Side-chain changes in a minibinder against a Brix domain-containing protein

The surface that the binder covered on its target, a Brix domain-containing protein, was made up of helical and strand segments together with a few loop residues. It offered a mixture of charged, polar and nonpolar side chains. The binder was a helical miniprotein of 90 residues.

Target sequence: MNVKHLSISNYQDIQKISSSVKIIHLRKFASIKLIKKILKKNSGIEKISLSKYVYTRSNSHVFDFIEDNDIEVSIRNKGPGRPNLLETIRI

Starting binder sequence: SLEELVRVVAELLRGIAEEFGLSEKHARQIARRFVFDVMLGMPGEEVLADAARRYRRYAGASDEEARRFKEAVRPVYEEFIAYLRREYGQ

Predicted starting complex, target first:
Amino acid sequence: MNVKHLSISNYQDIQKISSSVKIIHLRKFASIKLIKKILKKNSGIEKISLSKYVYTRSNSHVFDFIEDNDIEVSIRNKGPGRPNLLETIRI
Amino acid sequence: SLEELVRVVAELLRGIAEEFGLSEKHARQIARRFVFDVMLGMPGEEVLADAARRYRRYAGASDEEARRFKEAVRPVYEEFIAYLRREYGQ
């Protein structure tokens, strides 16, 4: 069974999270509130990835919260309209 | 790759992690954020301060214990910077 990942840009995209999703990419921002809603939808998330831009603008405590929930943080360049094939597509 | 660099920093931190009573998990988490922050250009004092803050949270440590940790990690930071210059900075 292939590992499923999903990119989200806003709170509405949380509706797209199914139980099979293991990897979430945050395209626009990261916040504790957003992470809590993601985990409420699927507590089995294993990795949260974000762009350099989102990482550097985010409060360090957000990453503390993610790590406290045993979720790996990673940095991937998946900017709008330009997929990062090295990190996001492994068929 | 970033994961290779995380392994380098985790190895440099191993003795410190044992001395300060950090679990392997927490030591790895410190190493990962350390690498990310350095590679993204965060000033060294900020990198060290964040590592100490995270140690304090993980261990319930006092301000003084966190200062001791920060100073213990400073040579790891300097050694990692030297490693990067040898491998990537020419």
């Amino acid at each position: 069974m292939n590992v499923k990942h999903l990119s989200i840009s806003n709170y509405q995209d949380i509706q797209k999270i199914s139980s099979s999703v293991k990897i979430i990419h945050l395209r626009k921002f990261a916040s504790i509130k957003l992470i809590k809603k993601i985990l409420k939808k699927n507590s089995g998330i294993e990795k949260i990835s974000l762009s350099k831009y989102v990482y550097t603008r985010s409060n360090s405590h957000v990453f503390d919260f993610i790590e406290d929930n045993d979720i790996e943080v990673s940095i991937r360049n998946k900017g709008p309209g330009r997929p990062n094939l090295l990190e996001t597509i492994r068929i | 790759s970033l994961e290779e660099l995380v392994r380098v920093v985790a190895e440099l931190l191993r003795g410190i992690a044992e001395e300060f009573g950090l679990s392997e998990k927490h030591a790895r988490q410190i190493a990962r954020r350390f690498v990310f922050d350095v590679m993204l250009g965060m000033p060294g004092e900020e990198v060290l301060a964040d590592a100490a803050r995270r140690y304090r949270r993980y261990a319930g440590a006092s301000d003084e214990e966190a200062r001791r940790f920060k100073e213990a990690v400073r040579p790891v930071y300097e050694e990692f910077i030297a490693y990067l210059r040898r491998e990537y900075g020419q």

All structures and effects on binding described here were predicted by computation, and none was measured in a laboratory. Each variant carried one change to the binder and was compared with the reference, meaning the best design up to that point. The starting design was the first reference.

1. Changing L to G at position 40 was predicted to impair binding. Neither the starting design nor this variant could be placed reliably on the target, so contacts could not explain the result. The position lay in the binder's second helix, and glycine, which lacks a side chain and makes the backbone more flexible, may have weakened that helix.

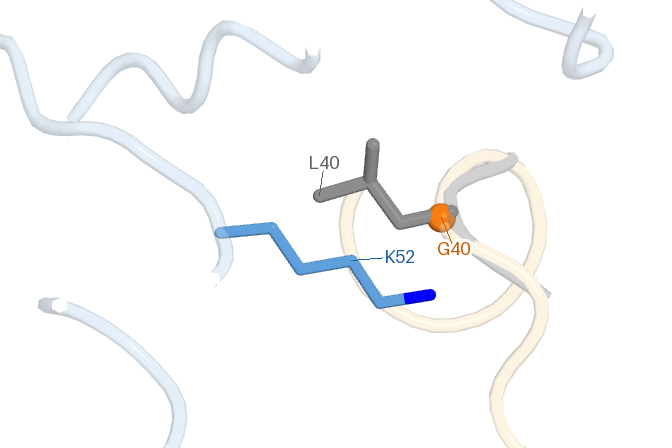
L to G at binder position 40, with the old side chain in gray, the new residue in orange and target K52 in blue. Each close-up shows one of several predicted models, with close polar atoms joined by dashes; a bond that most other predictions lack is treated as absent in the text.

2. With R to A at position 57, in the third helix, computed binding went down. Alanine removed a long, positively charged side chain, but the binding arrangement was uncertain both before and after, and no particular lost contact could be identified.

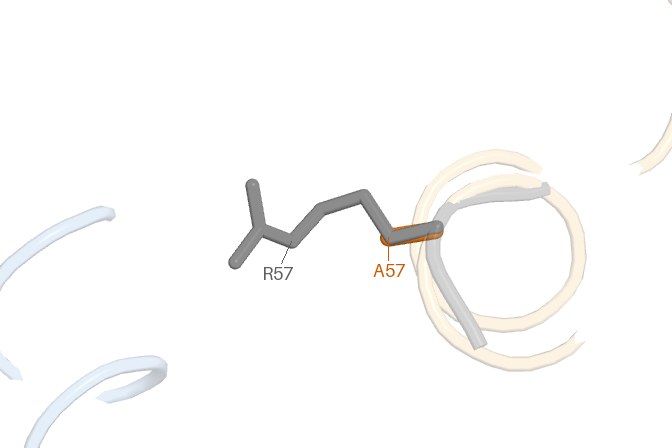
R to A at binder position 57, with no target residue near enough to be drawn.

3. The change of R to E at position 32, in the second helix, was expected to hurt binding. Again there was no dependable model of either complex. Reversing a positive charge could plausibly be costly against a surface with several acidic residues.

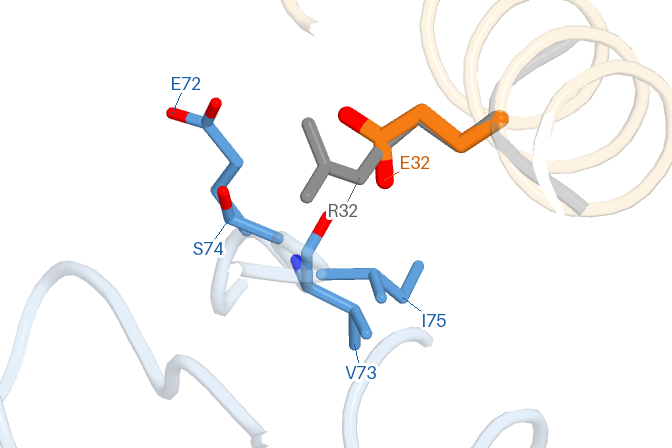
R to E at binder position 32, with target E72, V73, S74 and I75.

4. The variant with R to H at position 54 was inferior by the score. This third-helix change put a shorter, mostly neutral side chain in place of a cation. With the binder's placement still unresolved, the cause remained unknown, and the starting design stayed the reference.

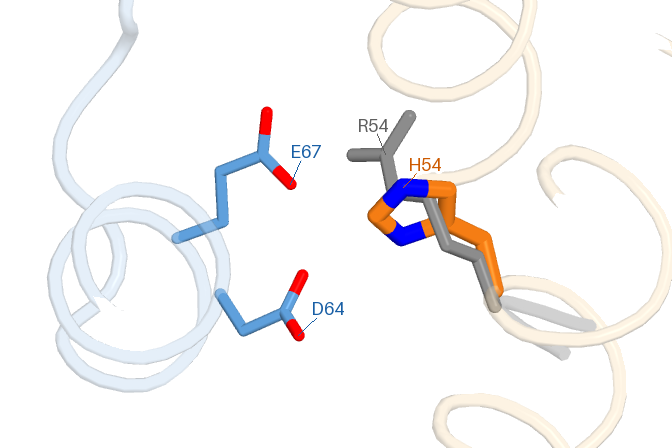
R to H at binder position 54, with target D64 and E67.

5. Changing L to V at position 40 sent computed binding sharply up. Whereas the leucine design had no well-defined placement, this variant settled onto the target with V40 resting against target K52, Y55 and T56. Since glycine had done worse than leucine, merely removing bulk was an unlikely explanation. The site more probably suited a compact nonpolar side chain, large enough to touch these residues without crowding them. The variant became the reference.

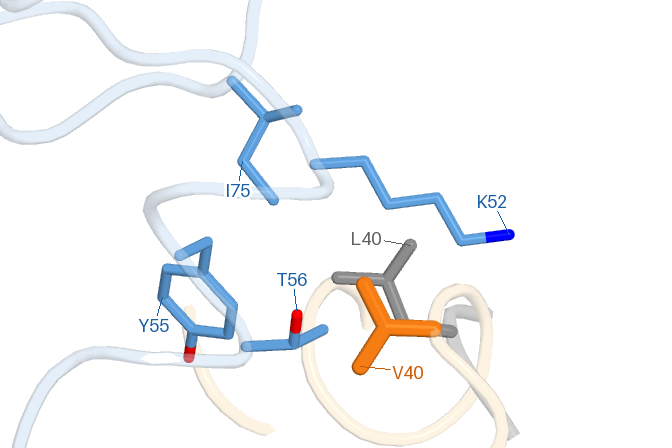
L to V at binder position 40, with target K52, Y55, T56 and I75.

6. D to N at position 37, in the second helix, was predicted to impair binding. Both side chains formed a hydrogen bond with target Y55, so the direct contact survived. One helical turn away, however, binder R33 lost its hydrogen bonds to the side chain and backbone of target S60, as well as its packing against target F63. The negative charge of D37 may have helped hold that arginine in position. Aspartate was retained.

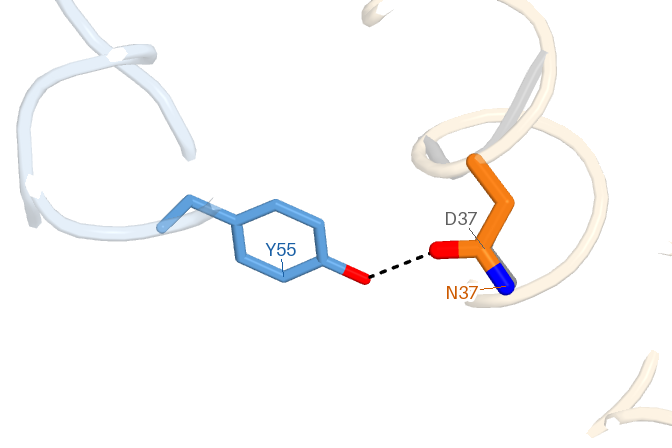
D to N at binder position 37, with target Y55.

7. When R to E at position 32 was tried again, now alongside binder V40, computed binding fell steeply. In the reference, binder R32 lay against target E72, formed a salt bridge with it and donated a hydrogen bond to the backbone of target V73. The variant could no longer be placed with confidence. Glutamate could supply neither polar interaction and would have faced a like charge, which probably accounted for the loss.

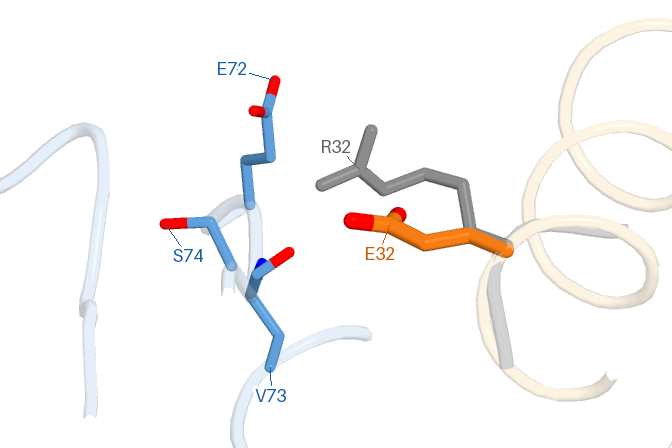
R to E at binder position 32, overlaid on the reference pose, with target E72, V73 and S74.

8. The variant with V to A at position 35 was superior by the score. Neither residue made a consistent contact with the target, so the interface offered no direct explanation. Alanine favors helical structure more than the beta-branched valine does, and it may have steadied the second helix or eased packing within the binder. This variant, carrying A35 and V40, became the reference.

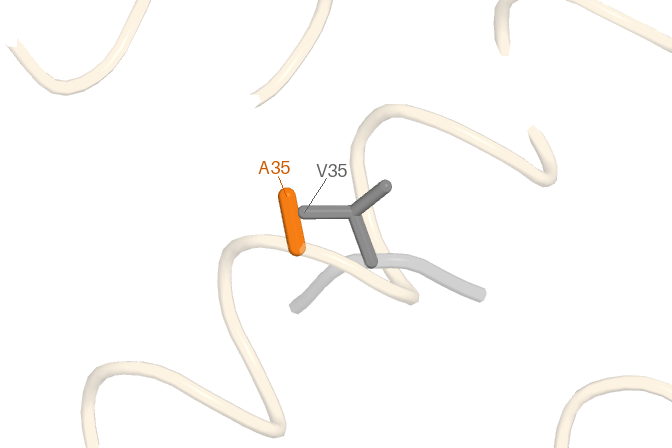
V to A at binder position 35, with no target residue near enough to be drawn.

9. V to D at position 40 was expected to hurt binding severely. The reference valine sat against target K52 and Y55, whereas the aspartate variant had no reliable binding arrangement. A nearby lysine might seem to invite an acid, but the hydrocarbon stem of lysine and the ring of tyrosine can form a largely nonpolar surface. Stripping water from a carboxylate to place it there was probably too costly. Valine stayed.

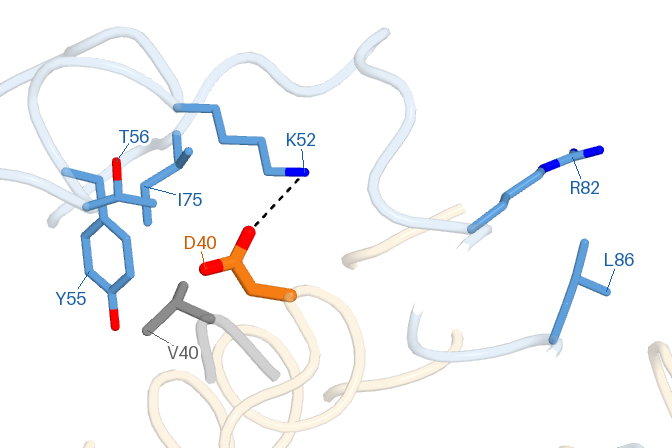
V to D at binder position 40, with target residues including K52, Y55, T56 and I75.

10. Changing Y to Q at position 88 left computed binding about the same. The tyrosine, in the binder's fourth helix, had leaned on target L85, and glutamine found no lasting partner. That contact therefore appeared to contribute little. The reference was unchanged.

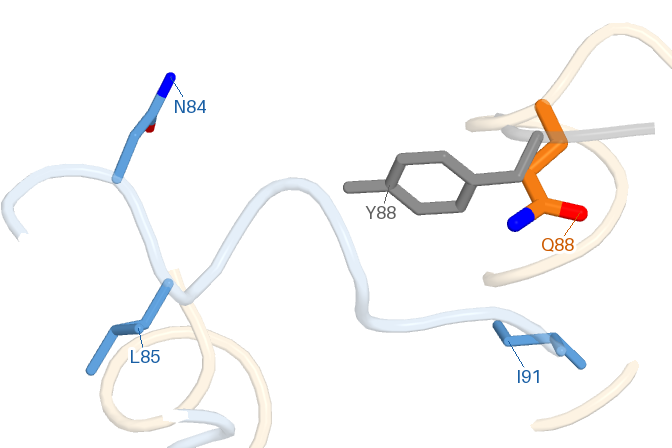
Y to Q at binder position 88, with target N84, L85 and I91.

11. With R to L at position 57, the variant was far inferior by the score. Binder R57 had packed against target D64 and made a salt bridge with target D68, and without it the binder's placement became uncertain. Leucine offered bulk but no charge to complement these acids. Together with the earlier alanine result, this suggested that the position needed the reach and positive charge of arginine.

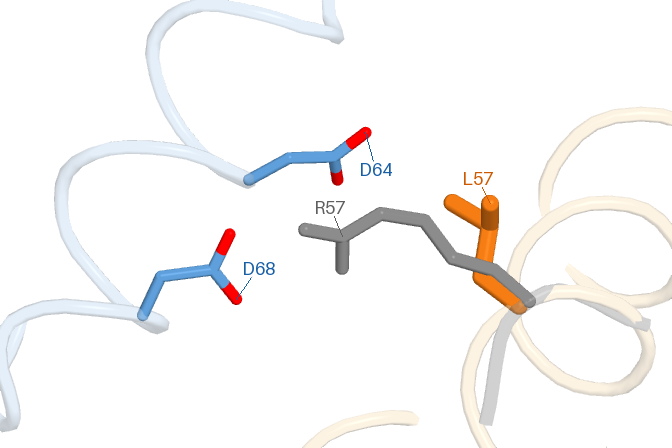
R to L at binder position 57, overlaid on the reference pose, with target D64 and D68.

12. R to E at position 33 was predicted to impair binding greatly. From the second helix, the arginine had formed salt bridges with target D64 and E67, hydrogen-bonded to the side chain and backbone of target S60, and lain against target F63. No trustworthy arrangement emerged for the variant. Glutamate presumably turned attraction to the acids into repulsion while also removing the hydrogen-bond donors.

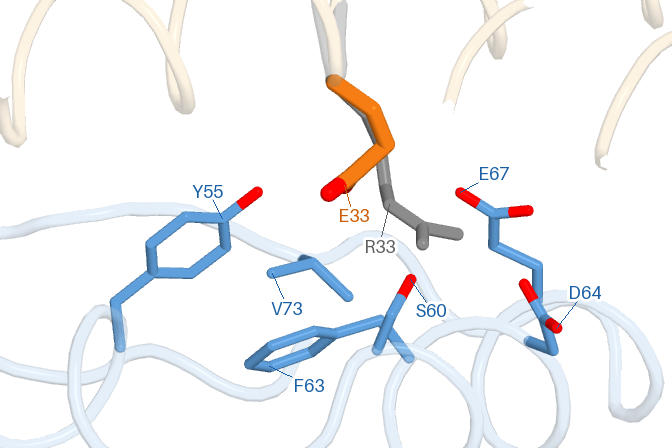
R to E at binder position 33, overlaid on the reference pose, with target residues including S60, F63, D64 and E67.

13. S to K at position 1 made no appreciable difference to computed binding. Neither side chain, in the loop at the binder's amino terminus, held a contact with the target, although the binder shifted in the model. Extra positive charge without a partner seemed to offer nothing, and the change was not carried forward.

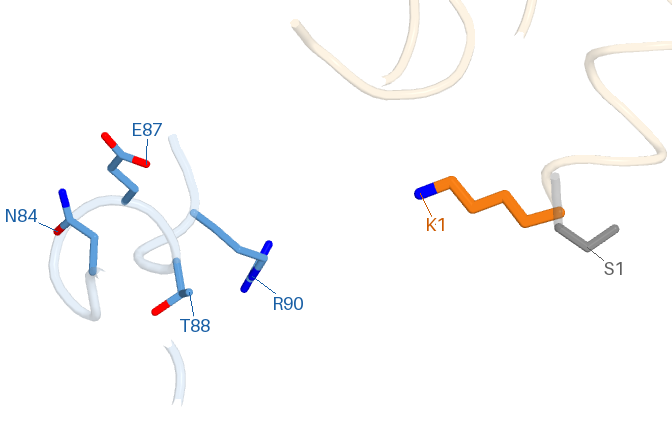
S to K at binder position 1, with target N84, E87, T88 and R90.

14. After a change of E to H at position 3, in the first helix, computed binding went down. Binder E3 had sat near the like charge of target E72, and histidine made no persistent contact, so an apparent repulsion was removed. Elsewhere, binder V40 gained contact with target T56, while binder Q29 lost its packing against target E67. These mixed effects did not clearly explain the decline. Glutamate was kept.

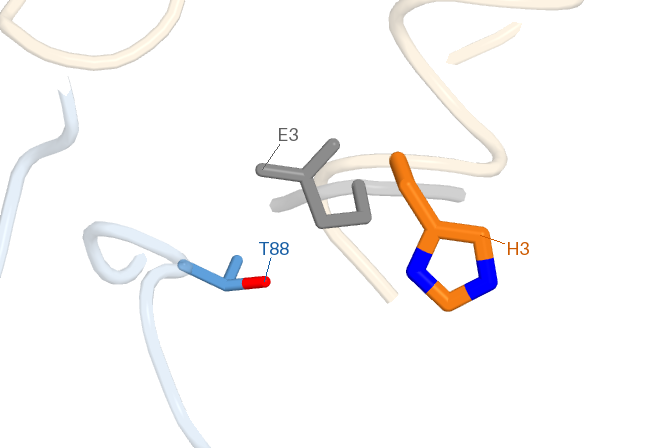
E to H at binder position 3, with target T88.

15. F to I at position 36, in the second helix, was predicted to improve binding. Phenylalanine had touched target Y55, V73, S74 and I75, and isoleucine kept the aromatic and aliphatic partners while giving up the serine. Binder Q29 also gained a hydrogen bond to the backbone of target E67, and binder V40 reached target T56, although binder Y58 lost its hydrogen bond to target E67. The smaller side chain may have let the helix seat more snugly while still covering the hydrophobic patch. The variant became the reference.

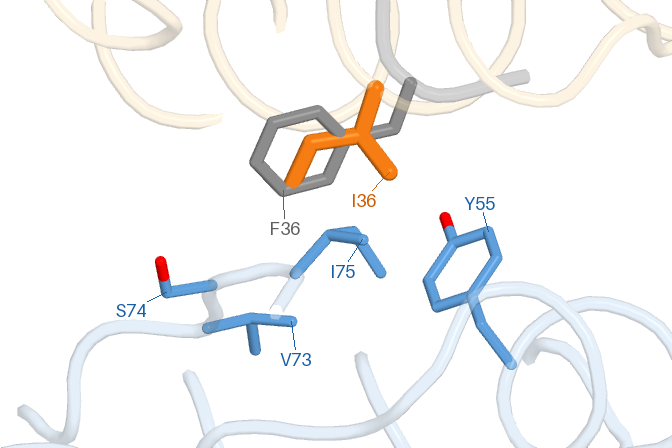
F to I at binder position 36, with target Y55, V73, S74 and I75.

16. The variant with I to V at position 16 was about level with the reference by the score. This first-helix position had no regular contact with the target in either form. New packing appeared between binder V38 and target I89 and between binder M39 and target L85, but it brought no evident advantage, and isoleucine stayed.

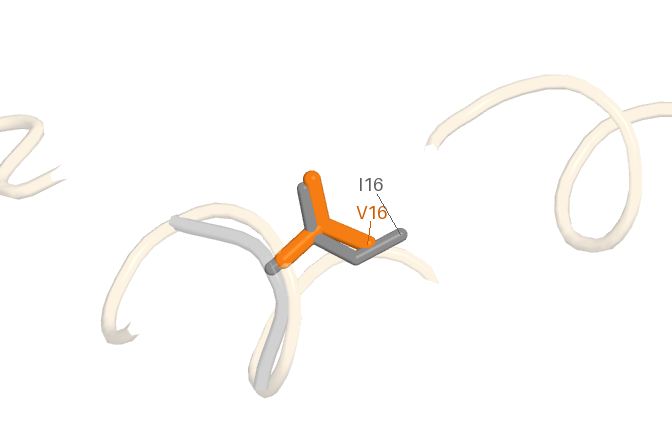
I to V at binder position 16, with no target residue near enough to be drawn.

The best design overall was variant 15, which combined L to V at position 40, V to A at position 35 and F to I at position 36. Its computed binding was far above that of the starting design, and its interface was predicted with confidence.

Final binder sequence: SLEELVRVVAELLRGIAEEFGLSEKHARQIARRFAIDVMVGMPGEEVLADAARRYRRYAGASDEEARRFKEAVRPVYEEFIAYLRREYGQ

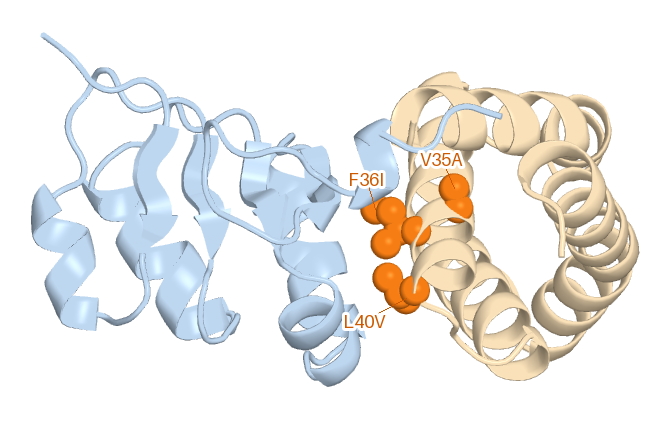
The whole final complex, with the target in pale blue, the binder in pale orange and the changed side chains A35, I36 and V40 as orange spheres.

The predictions favored a binder whose second and third helices carried the interface, with compact nonpolar side chains at positions 36 and 40. Isoleucine at 36 covered target Y55, V73 and I75 and was preferred to phenylalanine. Valine at 40 met target K52, Y55 and T56, and glycine, leucine and aspartate were all poorer choices. Beside them, alanine was preferred to valine at binder position 35, and aspartate to asparagine at position 37, which hydrogen-bonded to target Y55.

The predictions also favored long, positive side chains opposite the target's acids: binder R32 at target E72, binder R33 at target D64 and E67, and binder R57 at target D68. The final model had further salt bridges from binder K25 to target D70 and from binder R53 to target D64, although neither position was varied. The changes most to be avoided were an acid at binder position 32, 33 or 40 and the loss of charge at 57. Those tried at positions 1, 16 and 88 mattered little, and relieving the apparent charge clash at position 3 with histidine was expected to hurt.